Client: The target is a bacterial protein containing a type I restriction-modification DNA specificity domain. Its sequence is: MTELTPETYVGVDNLLQDRKGKTVATFLPNQGSVTTYNQGDILIGNIRPYLKKIWFSNQVGGTSGDVLTIQNSIIPFMENKYLYYILSDDRFFNYNVQYSKGSKMPRGDKQAIMQYKFILPSLTEQERIVSILDNFNTLTNSLSEGLPKEIELRQKQYEYWREQLLNFTRQTL

My starting design, a 74-residue minibinder, is: MKTKEELIKEFKEAMKELKEFMKKNKIDNKEIKEFVKEEEKLFEESLNGSPERLEYLLQRLKLFLEIVKSLYGQ

Co-folded model of the target and the binder:
């Protein structure tokens, strides 16, 4: 299941900026140098973390050492897609940038990333938040032919309400 | 296949529900109030447009109602 193709290989170069997922790879490494990722894993570009390169995997494939594979280790207490939204949040990327090392080509600090703390609500709350955010993201992206002002408004609305939904449980504990 | 008239009716009903929920729960949040104003404006501006556009705005309002209930409801 680790046969590499342009569709199944994920390197930092084919992760898209600003949480836009991935594109088809234009280069494949030697097969012996890749790590397997699985469906439900979260892949994060580890070079210049301010670029916000993140992808929620819906398949099995291979990745390089410049991409961090985050796996949910506390099933069934956490939904994989909930973790994806937590790690997609600006608070995580600001944290990752803060702990990154290097000046021109900063690299995320894996140990610091694995120590990132966040609030884990009940599974019912996680499922509700994921459902709302999935629907919101879908509606925001379906306005690809709208006026530039409205497209900007909808993206700002998504970012604001995503923050409120993810921050709500922290503030009310 | 909803008609334009049905979409307008549903939008008004959802907006009424949202405003009543905001009043009952004493929601004075500026961002929520601005969203309500903006969505009413966009819906009004879209009345002469396609039913698909009105359906899109209706679905966004329903989702926003769900968000407000999630943040301020039980």
């Amino acid at each position: 299941m680790t046969e590499l193709t342009p569709e199944t290989y994920v390197g930092v170069d084919n992760l898209l900026q600003d949480r836009k997922g991935k594109t088809v790879a234009t280069f494949l490494p030697n097969q012996g140098s890749v790590t397997t990722y699985n469906q439900g894993d979260i892949l994060i570009g580890n070079i210049r973390p301010y670029l916000k390169k993140i992808w929620f995997s819906n398949q099995v494939g291979g990745t390089s050492g410049d991409v961090l594979t985050i796996q949910n280790s506390i099933i069934p207490f956490m939904e994989n897609k909930y973790l994806y939204y937590i790690l997609s949040d600006d608070r995580f990327f600001n944290y990752n940038v803060q702990y990154s090392k290097g000046s021109k080509m900063p690299r995320g600090d894996k140990q610091a990333i694995m120590q990132y703390k966040f609030i884990l609500p009940s599974l019912t709350e996680q499922e509700r938040i994921v459902s709302i955010l999935d629907n919101f993201n879908t509606l925001t992206n379906s306005l690809s032919e709208g006026l530039p002002k409205e497209i900007e408004l909808r993206q700002k609305q998504y970012e604001y309400w995503r923050e409120q939904l993810l921050n709500f449980t922290r503030q009310t504990l | 296949m909803k008609t334009k008239e049905e979409l307008i009716k549903e939008f008004k009903e959802a907006m009424k529900e949202l405003k009543e929920f905001m009043k009952k729960n004493k929601i004075d949040n500026k961002e929520i109030k601005e969203f309500v104003k903006e969505e009413e404006k966009l819906f009004e501006e879209s009345l002469n447009g396609s039913p698909e556009r009105l359906e899109y705005l209706l679905q966004r309002l329903k989702l926003f109602l769900e968000i407000v209930k999630s943040l301020y409801g039980q």

Where does it sit?

Consultant: Its second and third helices lie against a largely helical site near the target's C-terminus. There, hydrophobic target residues such as I132, F136, L139, W161 and L165 mingle with polar ones such as R128, E150, R154 and Q157. All structures and binding changes here come from computation, not laboratory measurement.

Client: My colleague expects F35L to bind more poorly than the baseline, our best design so far. Is that true?

Consultant: No, predicted binding is comparable. In the binder's second helix, F35 rests against target Q157. Leucine keeps that contact and reaches target Y160 and W161, while binder E31 loses W161. The changes may cancel out, and F35 stays.

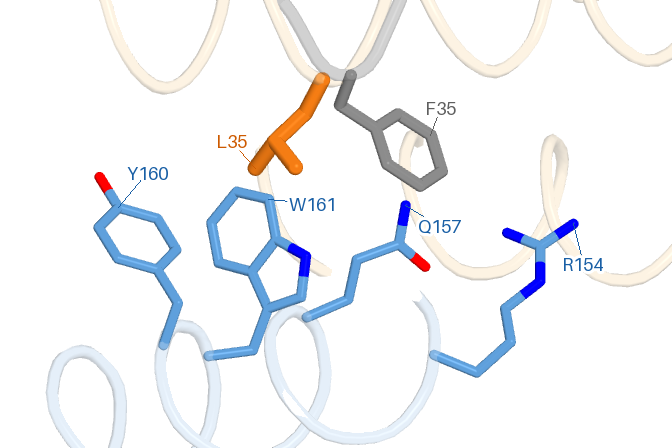
F35L near target Q157, Y160 and W161, with the old side chain gray, the new one orange and target residues blue. Dashes in these pictures mark polar contacts in a single prediction; the text counts only contacts that most of the models share.

Client: Would swapping the baseline for the L63Q variant improve our hit?

Consultant: No, it is a large predicted setback. L63, in the third helix, nestles among target I132, N135, F136 and L139. With glutamine, no reliable bound arrangement emerges. A polar amide is probably a poor match for that mostly greasy patch.

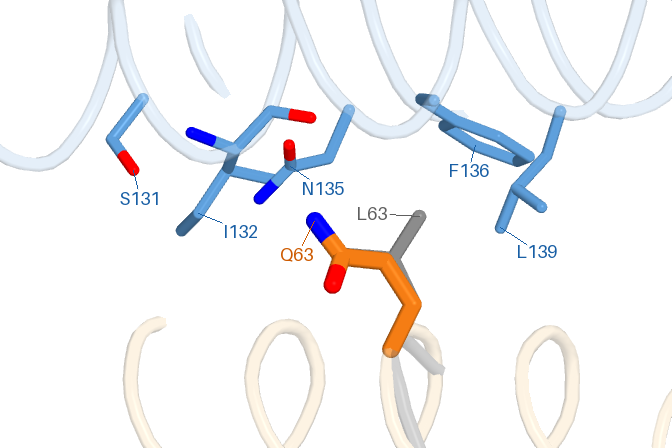
L63Q laid onto the earlier design's pose, beside target I132, N135, F136 and L139.

Client: Does I67L leave binding unchanged?

Consultant: No, predicted binding falls sharply. I67, a helical turn further on, fits against target I132, F136, W161 and L165, whereas the leucine variant cannot be placed with confidence. The two side chains are equally large but branch differently, so shape seems to matter here.

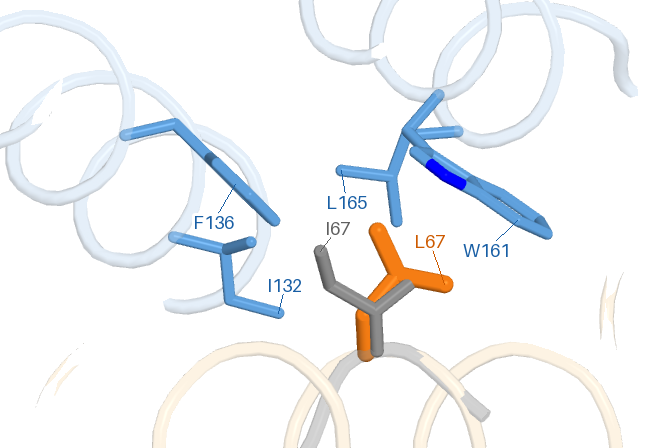
I67L beside target I132, F136, W161 and L165.

Client: How would E39K change the binder's engagement with the target?

Consultant: It greatly weakens modelled engagement. E39, in the second helix, forms a salt bridge with target R154. Lysine would put a positive charge near that arginine, which may be why the variant has no dependable placement.

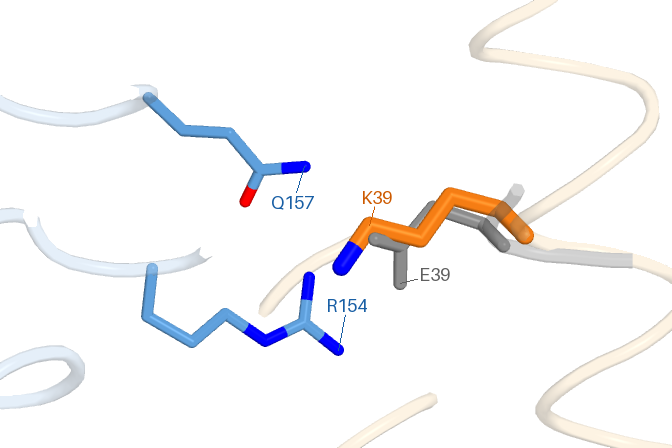
E39K laid onto the earlier design's pose, near target R154 and Q157.

Client: Is my colleague right that E38H binds more poorly than the baseline?

Consultant: Yes, it is predicted to be far poorer. Yet E38, also in the second helix, only grazes target L153, and the histidine variant's position is uncertain. The contacts don't explain so large a loss.

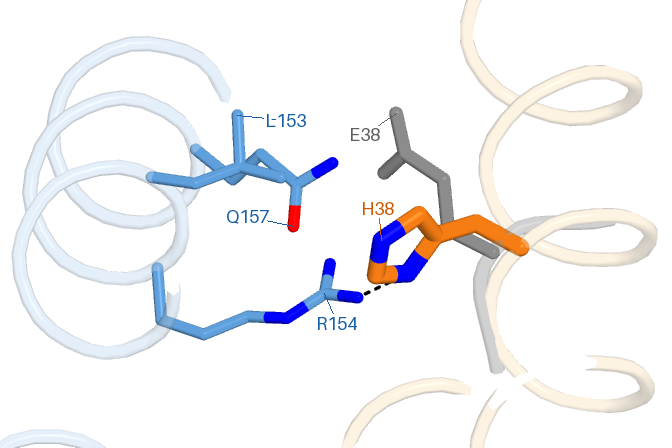
E38H near target L153, R154 and Q157.

Client: Would switching to S70F improve our hit?

Consultant: Yes, it is a predicted improvement. S70, late in the third helix, hydrogen-bonds to target R128. Phenylalanine instead lies against R128, I129, I132 and L165. Covering that largely nonpolar surface apparently outweighs losing both the bond and binder F35's contact with target Q157. S70F joins the baseline.

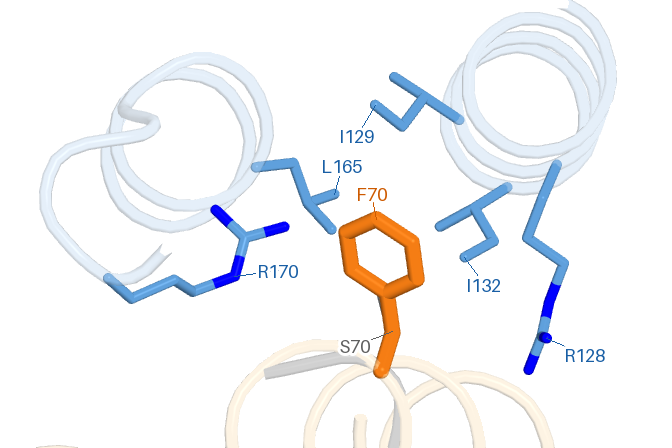
S70F among target R128, I129, I132 and L165.

Client: Does E39P leave binding as it is?

Consultant: No, computed binding drops steeply. The salt bridge to target R154 disappears, and proline makes no lasting contact. Despite some new contacts with target Q157, binder Y56 loses its hydrogen bond to the target backbone, and binder R53 approaches the like-charged R154. Proline may distort the helix, but both replacements for E39 remove the acid, suggesting that it matters.

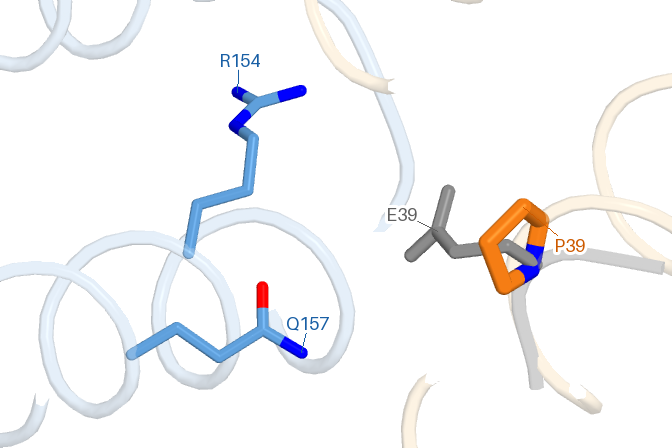
E39P near target R154 and Q157.

Client: How would E31L together with F70Y change engagement?

Consultant: The pair weakens predicted engagement. In the second helix, E31 touches target Y160 and W161, while leucine keeps only Y160. Tyrosine retains the partners of F70 and adds a hydrogen bond to target E125. Elsewhere the binder gains contacts with target Y160 and K156, but Q59 leaves target L139, and L63 and E66 leave target I132. That loosening may be the cost, though neither mutation can be blamed individually.

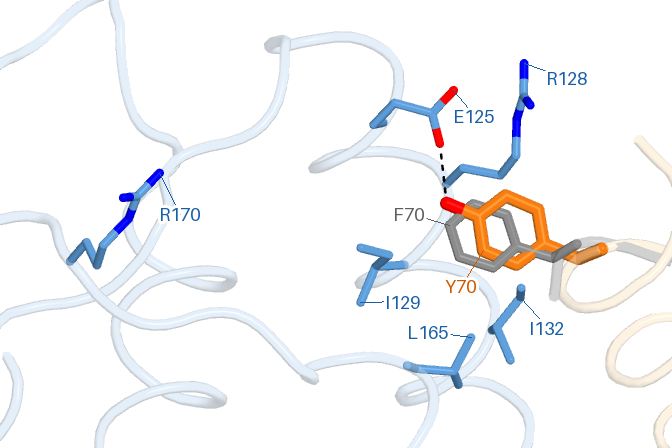
F70Y beside target E125, R128, I129, I132 and L165.

Client: My colleague thinks Q59W binds more poorly than the baseline. Do you agree?

Consultant: Yes, much more poorly in the prediction. Q59, in the third helix, leans on target L139. Tryptophan leaves no trustworthy complex to inspect, so crowding by its bulky rings is only a guess.

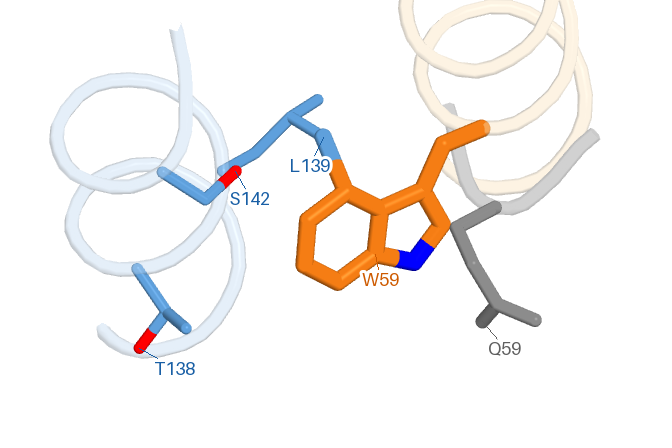
Q59W near target T138, L139 and S142.

Client: Would a variant with Y56S and R60F improve on the baseline?

Consultant: Yes, an improvement is predicted. Both sit in the third helix. Y56 touches target L139 and L143 and hydrogen-bonds to the L139 backbone, whereas serine just brushes L143. R60 hydrogen-bonds to target Q157 but lies close to the positive R154. Phenylalanine removes that like-charge pairing and settles against target F136, L139, L143 and R154. Relieved repulsion and added nonpolar contact are plausible reasons, but this trial cannot separate the mutations. Both are carried forward.

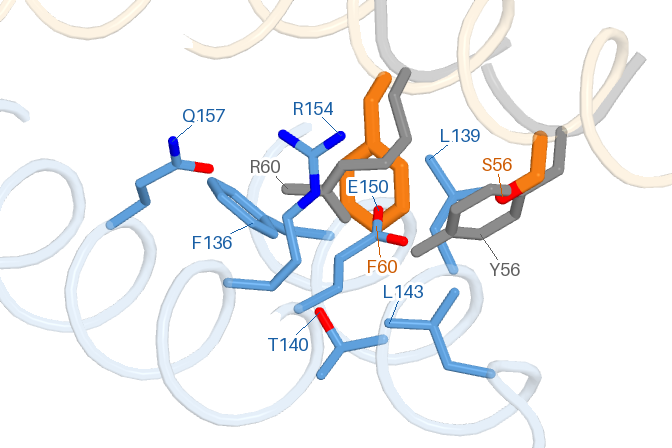
R60F and Y56S, with target F136, L139, L143, R154 and Q157.

Client: Does L71V leave binding unchanged?

Consultant: Yes, it is essentially unchanged in the prediction. Near the third helix's end, L71 contacts target W161, Q164 and L165. The shorter valine scarcely reaches W161 and L165, but binder F64 picks up target F136 and Q157, perhaps compensating. The baseline keeps L71.

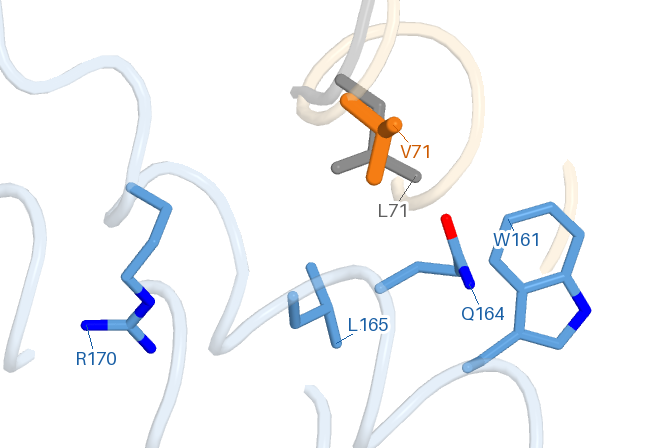
L71V near target W161, Q164 and L165.

Client: What would Y72F do to engagement?

Consultant: It leaves modelled engagement about the same. Y72, at the end of that helix, only skims target Q171 and L173, and phenylalanine has no persistent partner. Binder L63 also loses target L139. The hydroxyl seems to contribute little, and Y72 stays.

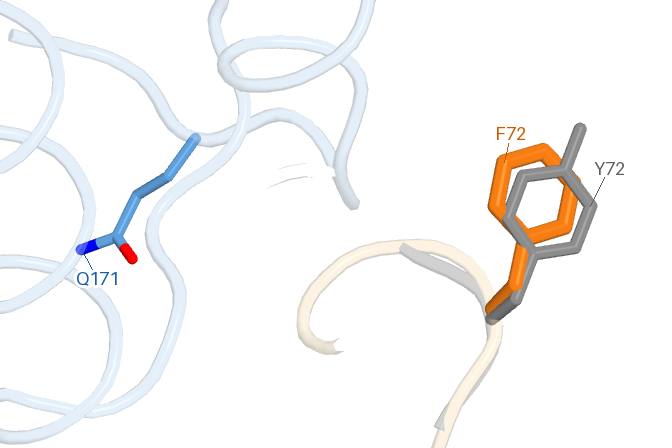
Y72F near target Q171.

Client: Is it true, as my colleague suspects, that F64Q binds more poorly than the baseline?

Consultant: No, it is predicted to bind more strongly. F64, in the third helix, rests on target W161. Glutamine keeps that contact and hydrogen-bonds to both W161 and Q157, probably satisfying polar groups that a phenyl ring cannot. Binder I32 and F35 also gain contact with target Y160, and F35 with W161, although E31, L63 and I67 each lose some contact. F64Q enters the baseline.

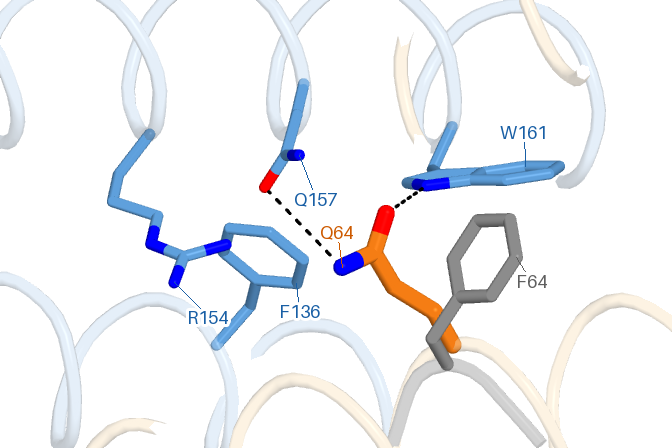
F64Q beside target F136, Q157 and W161.

Client: Would adopting L63A and I67M improve our hit?

Consultant: No, that is a predicted setback. L63 sits against target I132, N135 and F136, while alanine makes only glancing contacts. Methionine at 67 keeps target I132 and W161 but trades L165 for F136. A less well filled hydrophobic center is a likely reason, though the two effects cannot be separated.

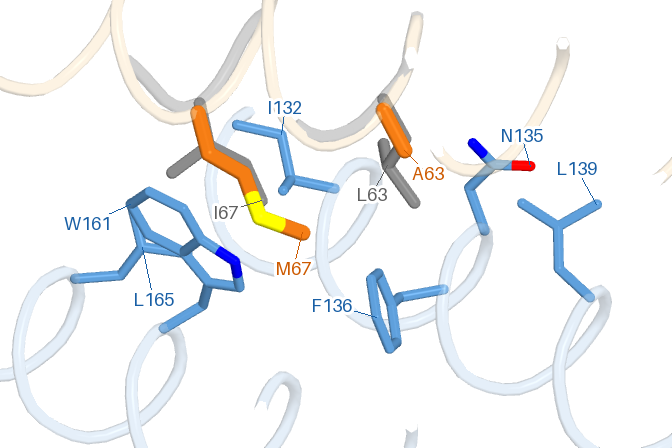
I67M and L63A, with target I132, N135, F136, L139, W161 and L165.

Client: On the current baseline, does I67L leave binding unchanged?

Consultant: No, predicted binding goes down, though less steeply than in its earlier trial. Leucine keeps target I132, W161 and L165 and adds F136. However, binder Q64 no longer nestles against W161, and F70 loses target F168 and its backbone hydrogen bond to R170. Leucine's shape may unsettle its neighbors, so I67 stays.

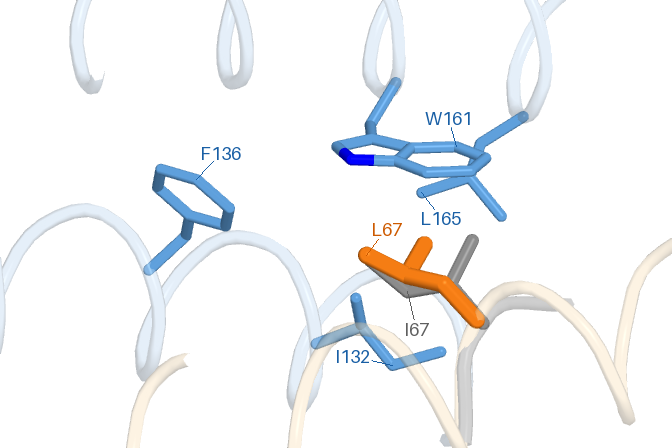
I67L among target I132, F136, W161 and L165.

Client: Which design is best overall?

Consultant: The one carrying Y56S, R60F, F64Q and S70F. It has a confidently modelled interface and is predicted to bind far better than the start. Its sequence is: MKTKEELIKEFKEAMKELKEFMKKNKIDNKEIKEFVKEEEKLFEESLNGSPERLESLLQFLKLQLEIVKFLYGQ

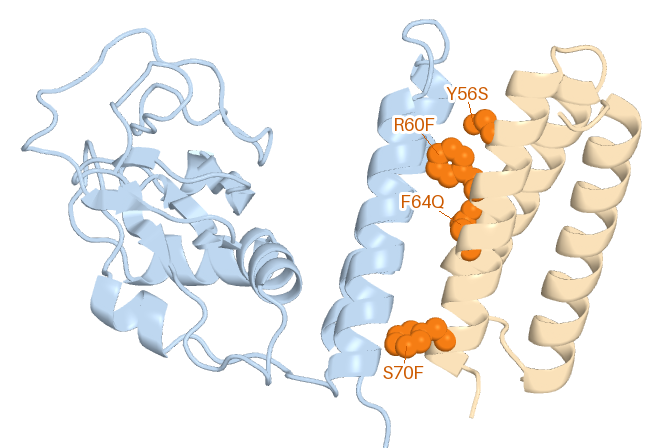
The final complex, with the target pale blue, the binder pale orange and side chains that differ from the start as orange spheres.

Client: So what does this target want from a binder?

Consultant: The predictions favor a closely fitted hydrophobic face on the binder's third helix. L63 and I67 cover the target patch around I132, F136, W161 and L165. F70 extends that coverage toward target I129 and F168, and F60, tested only alongside S56, extends it toward L139 and L143.

They also favor polar groups with specific partners: glutamine at binder position 64 for target Q157 and W161, and glutamate at 39 for target R154. Binder positions 35, 71 and 72 tolerate the conservative changes tried.

The predictions argue against glutamine at binder position 63, leucine at 67, tryptophan at 59, histidine at 38, and lysine or proline at 39. Positive charge near target R154 also looks best avoided.